# Editing an antibody against the RCK C-terminal domain of RB4869

The starting design is an antibody Fv that sits across the strands and nearby helices of its target, the RCK C-terminal domain of the uncharacterized transporter RB4869 from Rhodopirellula baltica. All structures and binding effects here come from evaluating computer-modelled interfaces, and none is measured.

Target sequence: GQSSAEIAESNSIGRRVVRIANPVVSGKRPSDIVAFADSPCQMSRVQREGRWRPTPPDYQFEIGDDVMLVGGASEIRRVSETLGE

Starting design: VH: EVQLVESGGGLVQPGGSLRLSCAASGFTVSDYEMHWVRQAPGKGLEWVAYIWTDDGYTDYADSVKGRFTISADTSKNTAYLQMNSLRAEDTAVYYCSRMVLLSRTYFAMDYWGQGTLVTVSS VL: DIQMTQSPSSLSASVGDRVTITCRASQAIGIYLAWYQQKPGKAPKLLIYAASKLYSGVPSRFSGSGSGTDFTLTISSLQPEDFATYYCQSDDQPPTFGQGTKVEIK

Folding the sequences together gives this model.
Amino acid sequence: GQSSAEIAESNSIGRRVVRIANPVVSGKRPSDIVAFADSPCQMSRVQREGRWRPTPPDYQFEIGDDVMLVGGASEIRRVSETLGE
Amino acid sequence: EVQLVESGGGLVQPGGSLRLSCAASGFTVSDYEMHWVRQAPGKGLEWVAYIWTDDGYTDYADSVKGRFTISADTSKNTAYLQMNSLRAEDTAVYYCSRMVLLSRTYFAMDYWGQGTLVTVSS
Amino acid sequence: DIQMTQSPSSLSASVGDRVTITCRASQAIGIYLAWYQQKPGKAPKLLIYAASKLYSGVPSRFSGSGSGTDFTLTISSLQPEDFATYYCQSDDQPPTFGQGTKVEIK
């Protein structure tokens, strides 16, 4: 196939803020979500009501939170779909 | 060797427009976050905008939202800052920088250009 | 947005002195903090990231400490090339800089 060029494009690592909107994840921890368990994507910080903080180890998703994801673009996209993007 | 070279600065009247360029060498701009940071004469550093073209994500400081647009042309390995509706308070040296993941989830601006001066004056 | 406040705004010191600069964030930022050095007419250069990690090529006389809201940059024995302005930065959204601390020759 032609995937080698697309794989090379996805070597970059970056950040993206994602708003939590999917009720299916509400109240769950990142470790409870398959998209995170199988992904090198990390969640570095969360914002609730205008206050950013490092992601606590026992964080549970809440609708309306913003989360900062760190990873490759394709991994971030995949995780974002689960969270409600 | 990583290098960033800004260009496009100059003197412009209030309400005018300028486009700044940040030509990169030694790395591919689409692999990194590209940031613009400005410094008014005698003042500190102020973050302006960034782009991560691989993801398509952009963000802006509140002071420039709606007036400035960051973009990149991967075929020229160059980031741009289109500045419209310029005001006197936009007068500054504009730096571009590469922001990179250095460890785990910690980013920092490891390379900066030399800056280009924008003066907004009647 | 996170406001970063540096102290002092300026200081005078002699070669060989121990210099300490502080930075306070308006809300907790963990260790998501970097330090930069800027000489007149030049772009900033990265010194420290993740509050305490020394960037490649930076002399070991520079060190950083702190977490949460209170951070410190220390130069253990000031050298002539260290007279510059120093900025802290949260690497958050948006990244924000302190107002700078100018270190001058006494």

Numbering is sequential along each chain. Antibody residues are labelled heavy or light, and unlabelled residues belong to the target.

Heavy E33, M99 and F107 gather around R15, on a target strand. In CDR-H2, heavy W52 lies across I13 to R15 and reaches the helix bearing A73 and I76, while heavy D55 and Y57 meet R16. In CDR-H3, heavy L101 rests on I13 and heavy T105 on Q42, S44 and V70. Light Y32, D91 and D92 surround R45.

Each variant is made from, and compared with, the best design so far, called the template.

## Light Y32K

Light Y32K is predicted to be harmful. The CDR-L1 tyrosine lies against S44, R45 and P54 and hydrogen-bonds to the S44 backbone, whereas the lysine variant has no reliable placement. Trading a flat ring for a positive charge beside R45 is a plausible cause. The template is unchanged.

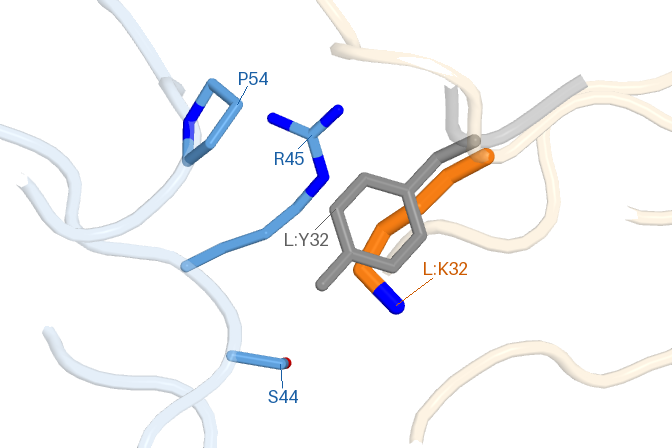
Light Y32K near S44, R45 and P54, with the old side chain gray, the new one orange and target residues blue. The close-ups each come from a single predicted structure, whose polar contacts are dashed; the text counts only contacts that most of the models share.

## Light D92N

Light D92N gives a better predicted binder and becomes the template. In CDR-L3, the aspartate forms a salt bridge with R45 and touches target W52. Asparagine keeps the latter contact and hydrogen-bonds to R45 instead. With light D91 already pairing with that arginine, a second negative charge may be unnecessary, and an amide is cheaper to withdraw from water. The gain comes even though light Y32 loses its S44 hydrogen bond and P54 contact, and light Q93 leaves M68.

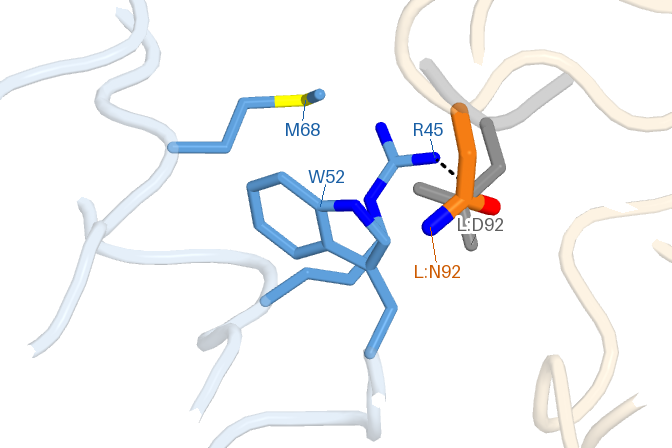
Light D92N with target R45, W52 and M68.

## Light Y32R

Light Y32R is predicted to destabilize the complex severely. The tyrosine's packing on S44 and R45 is given up, and the model cannot settle on a binding arrangement. Like lysine, arginine would bring a flexible, positive side chain next to R45. Tyrosine stays.

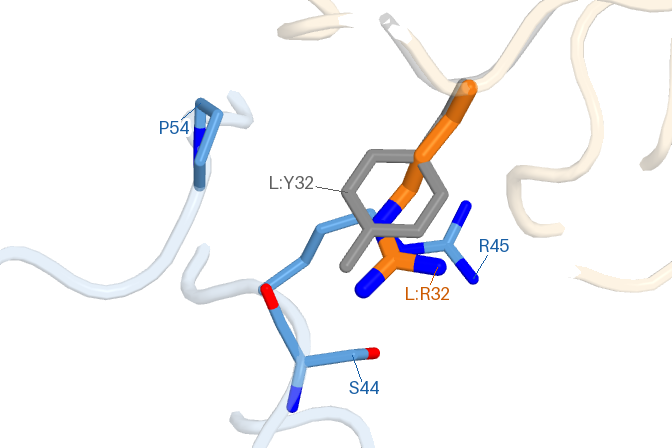
Light Y32R overlaid on the template's pose, with S44, R45 and P54.

## Heavy E33Q/D55E

Heavy E33Q/D55E is predicted to be helpful, and both edits are carried forward. In CDR-H1, heavy Q33 keeps the hydrogen bond to the R15 backbone but gives up the salt bridge. Heavy D55 by now only grazes R16, A73 and R77; the longer glutamate rests on A73 and R77 and forms a salt bridge with the latter.

Elsewhere, the backbone of light N92 gains a hydrogen bond to R15. Heavy D54 leaves S12, heavy T105 leaves Q42, and light D91 loses its salt bridge with R45. Better reach to the helix is an attractive explanation, but neither edit can be credited alone.

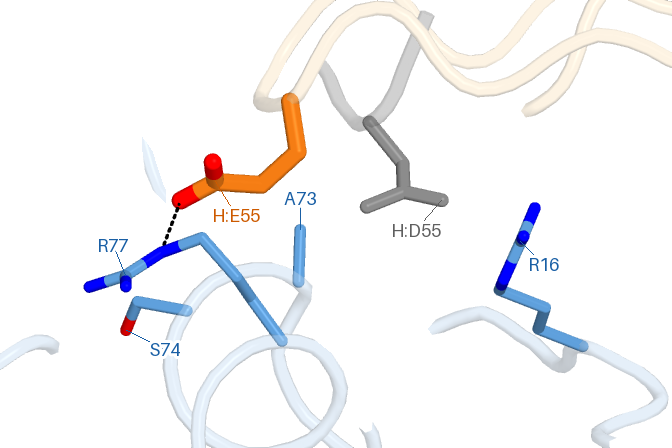
Heavy D55E with R16, A73, S74 and R77.

## Heavy D31E

Heavy D31E is predicted to be harmless, with no gain either. Both acids only brush S12 at the rim of the interface, so the extra length seems to find no partner. The template keeps aspartate.

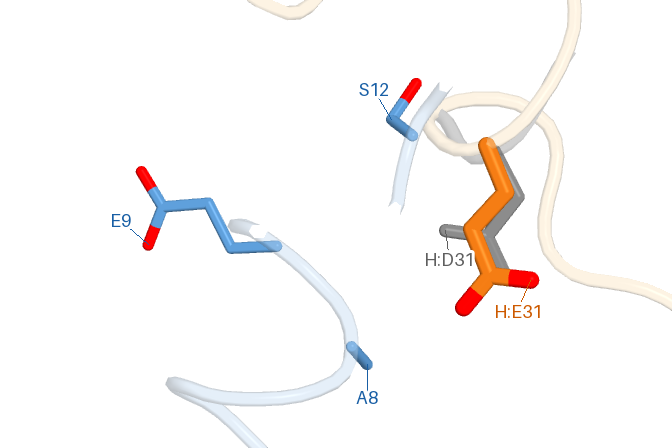
Heavy D31E with A8, E9 and S12.

## Light Y32Q

Light Y32Q makes a much poorer predicted binder and is dropped. The tyrosine now packs only on R45, yet replacing it leaves the pose uncertain. Glutamine is neutral, so repulsion cannot explain all the losses at this position. The shared feature is removal of the aromatic ring, which offers an arginine a broad face to lie against.

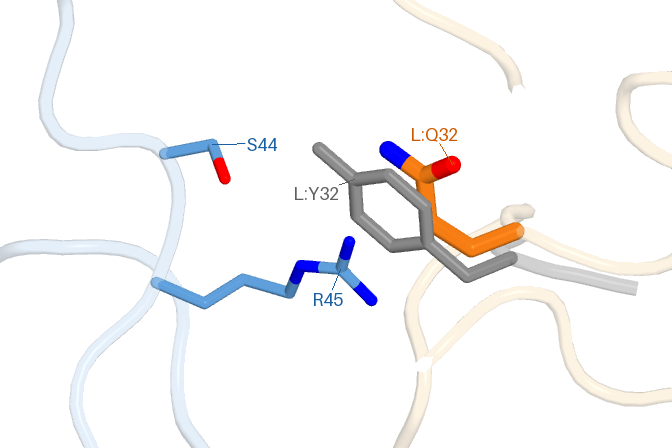
Light Y32Q overlaid on the template's pose, with S44 and R45.

## Heavy D31Y/Y32I

Heavy D31Y/Y32I is predicted to be very harmful and is not kept. Heavy D31 scarcely reaches S12, and heavy Y32 has no consistent target contact, yet the variant cannot be placed with confidence. The contacts do not explain this, and either edit could be responsible.

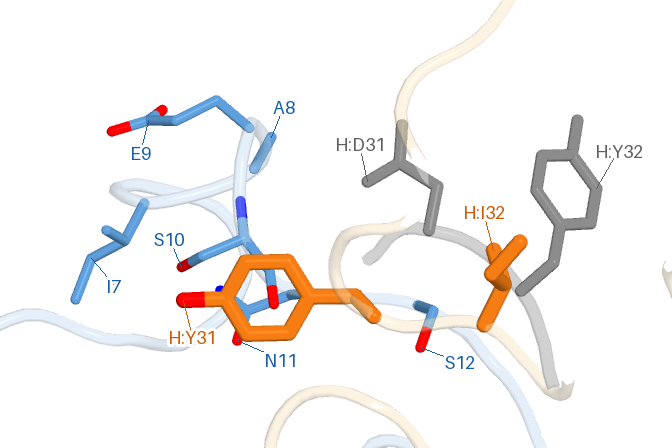
Heavy D31Y/Y32I overlaid on the template's pose, with target residues I7 through S12.

## Heavy L101F with light D91P

Together, heavy L101F and light D91P are predicted to destabilize the complex greatly. In the template, heavy L101 rests on I13, while light D91 forms a salt bridge with R15 and hydrogen-bonds to R45 through its backbone. No dependable pose emerges for the variant. Phenylalanine may crowd I13, and proline removes the charge and constrains CDR-L3, but their effects cannot be separated. Neither is kept.

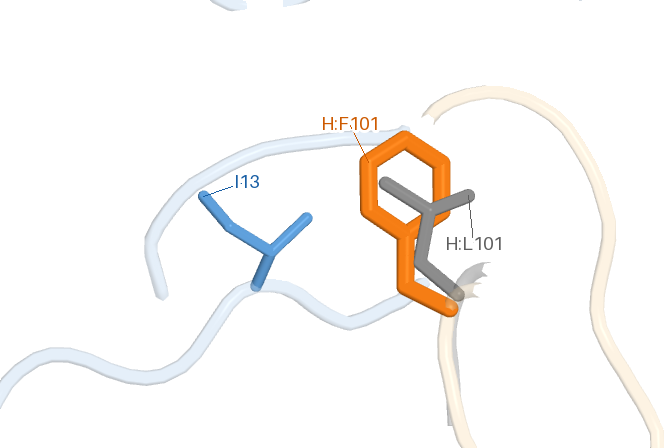
Heavy L101F overlaid on the template's pose, with I13.

## Heavy Y32S

Heavy Y32S yields a far poorer predicted binder and is discarded. Although this tyrosine makes no lasting contact with the target, its replacement leaves the binding arrangement unresolved. Both variants that remove it fare badly, which suggests a role within the antibody, perhaps supporting the binding loops.

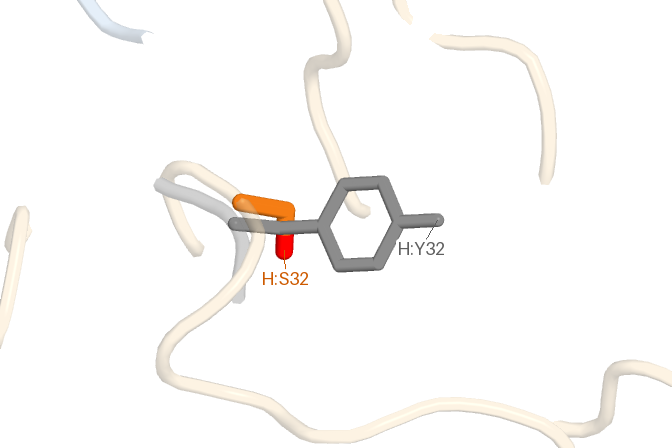
Heavy Y32S overlaid on the template's pose, with no target residue close enough to draw.

## Heavy L101V/T105S

Heavy L101V/T105S is predicted to be harmful. Valine still touches I13, as leucine does. Serine, however, loses threonine's packing on S44 and V70 and only skims Q42 and R45. The missing methyl group may matter against nonpolar V70, though the shorter valine could also contribute. The template stands.

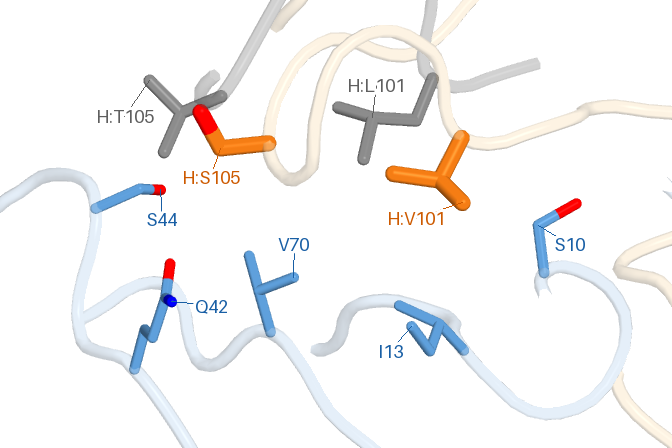
Heavy L101V/T105S with S10, I13, Q42, S44 and V70.

## Heavy S30M

For heavy S30M, the prediction is a strongly destabilized complex. Serine makes only glancing contact with S12, and methionine finds no stable target partner. So small a contact change does not account for the result, although a long, nonpolar side chain may sit poorly in this part of CDR-H1. Serine is retained.

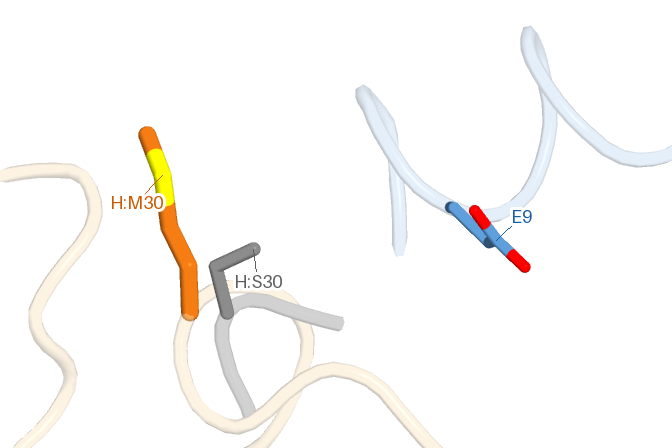
Heavy S30M with E9.

## Heavy Y57I

Heavy Y57I is predicted to stabilize the complex and becomes the template. Tyrosine lies against R16 and I76, whereas isoleucine touches only R16. Meanwhile, the backbone of heavy E55 gains a hydrogen bond to R77, and heavy F107 gains contact with I13. The smaller side chain may let its neighbours settle closer, so an edit can pay off through contacts other than its own.

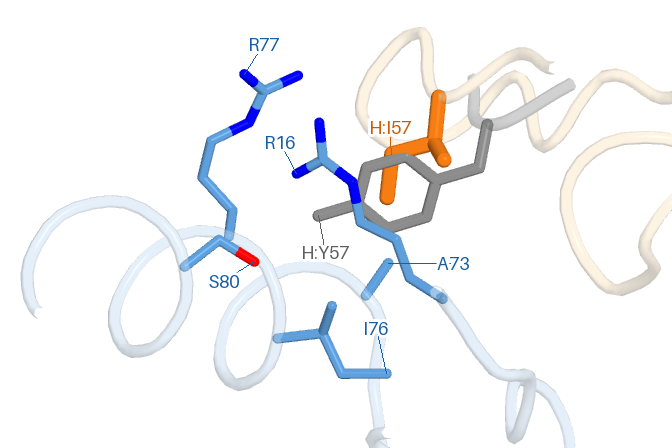
Heavy Y57I with R16, A73, I76, R77 and S80.

## Light D91Y

Light D91Y is a much poorer predicted binder. The aspartate links R15, by a salt bridge, to R45, by a backbone hydrogen bond. With tyrosine, the model finds no convincing pose. A small acid seems suited to this spot between two arginines, although lost charge and added bulk could each be the problem. Aspartate stays.

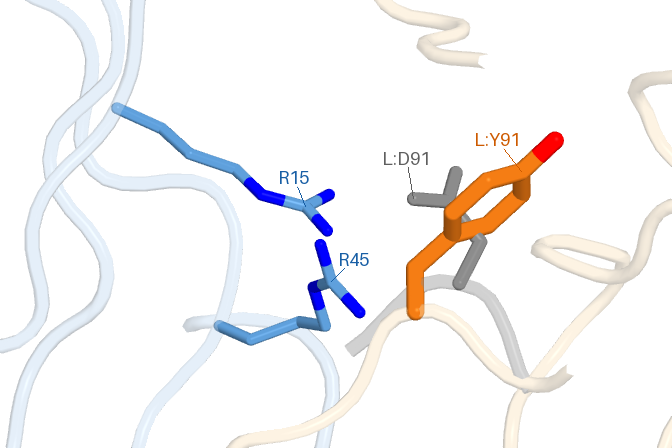
Light D91Y overlaid on the template's pose, with R15 and R45.

## Light Y32W

Light Y32W is predicted to be harmless, leaving the complex about as stable as before. Tryptophan keeps the packing on R45 and adds P54, while heavy E55 loses touch with S74. Set beside lysine, arginine and glutamine, this supports the inference that the position needs an aromatic ring. The larger ring brings no net gain, so the template keeps tyrosine.

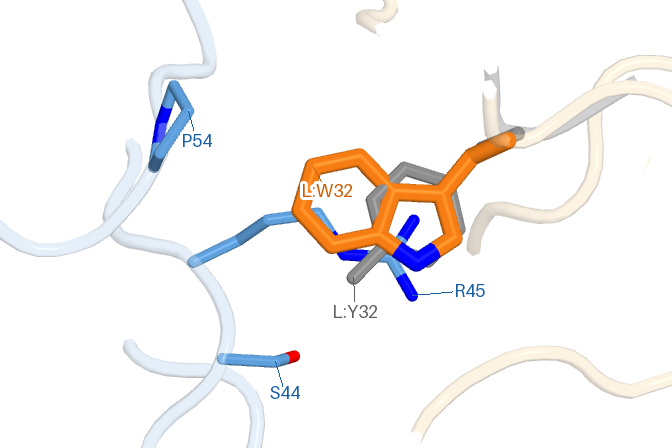
Light Y32W with S44, R45 and P54.

## Heavy F107Y

Heavy F107Y is predicted to be highly harmful and is set aside. The phenylalanine nestles among I13, G14, R15 and V70, and adding just a hydroxyl leaves no trustworthy pose. This snug, largely nonpolar site probably offers the hydroxyl neither room nor a hydrogen-bond partner.

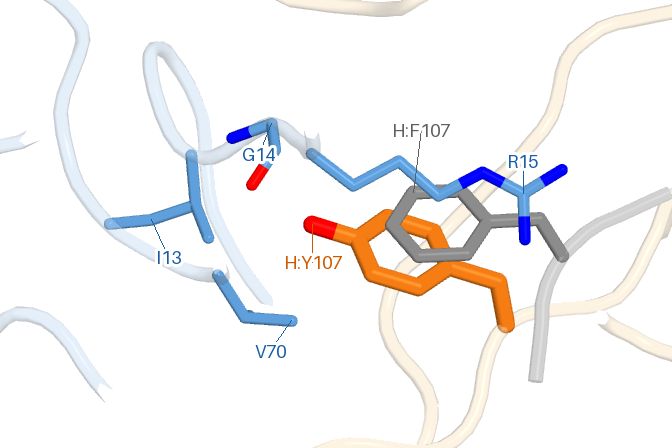
Heavy F107Y overlaid on the template's pose, with I13, G14, R15 and V70.

## Heavy E55Q

Heavy E55Q is predicted to be neutral. Glutamine preserves the packing on A73, S74 and R77. The salt bridge and backbone hydrogen bond to R77 give way to a side-chain hydrogen bond. Length and polarity therefore appear to matter more here than charge. Glutamate remains in the template.

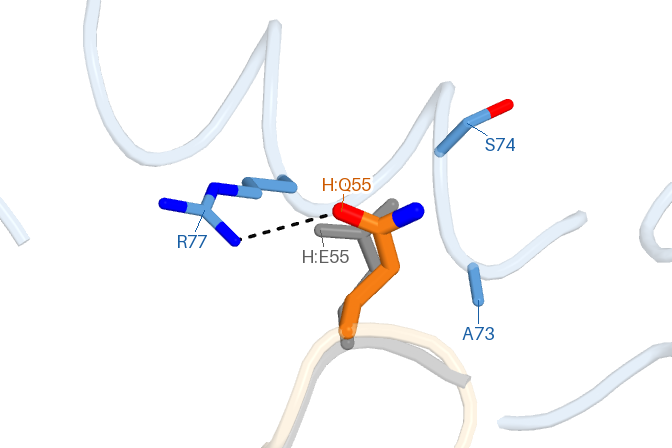
Heavy E55Q with A73, S74 and R77.

## The final design

The best design combines heavy E33Q/D55E/Y57I with light D92N. It is a far better predicted binder than the start, and its interface is modelled with confidence.

Final design: VH: EVQLVESGGGLVQPGGSLRLSCAASGFTVSDYQMHWVRQAPGKGLEWVAYIWTDEGITDYADSVKGRFTISADTSKNTAYLQMNSLRAEDTAVYYCSRMVLLSRTYFAMDYWGQGTLVTVSS VL: DIQMTQSPSSLSASVGDRVTITCRASQAIGIYLAWYQQKPGKAPKLLIYAASKLYSGVPSRFSGSGSGTDFTLTISSLQPEDFATYYCQSDNQPPTFGQGTKVEIK

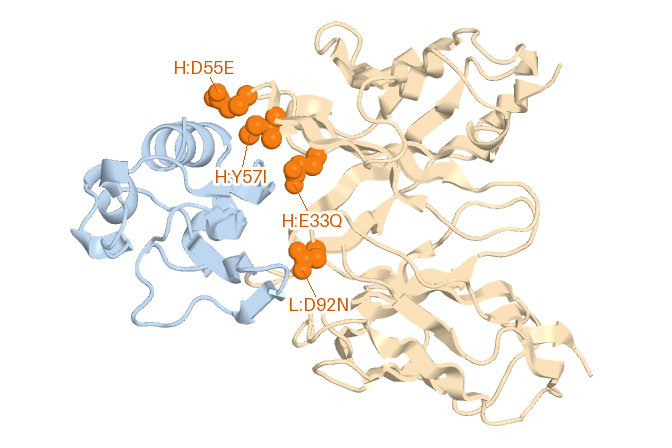
The final complex, with the target pale blue, the binder pale orange and side chains that differ from the start as orange spheres.

## What this target wants from a binder

The predictions favor close, nonpolar packing over I13 to R15 and V70. Phenylalanine suits heavy 107, and leucine at heavy 101 with threonine at heavy 105 does better than the smaller pair. Heavy W52 and M99 hold their places in this region, though neither is varied.

Around R15 and R45, they favor aspartate at light 91, an aromatic ring at light 32 and asparagine at light 92. Glutamine at heavy 33 can serve the R15 backbone, so the arginines do not need an acid at every neighbouring position. Toward R16 and the helix carrying R77, the preference is for glutamate or glutamine at heavy 55 and a compact isoleucine at heavy 57.

The predictions argue against a hydroxyl on heavy F107, flexible polar or positive side chains at light 32, and tyrosine at light 91. They also favor leaving heavy S30 and Y32 in place, even though those residues have little or no contact with the target.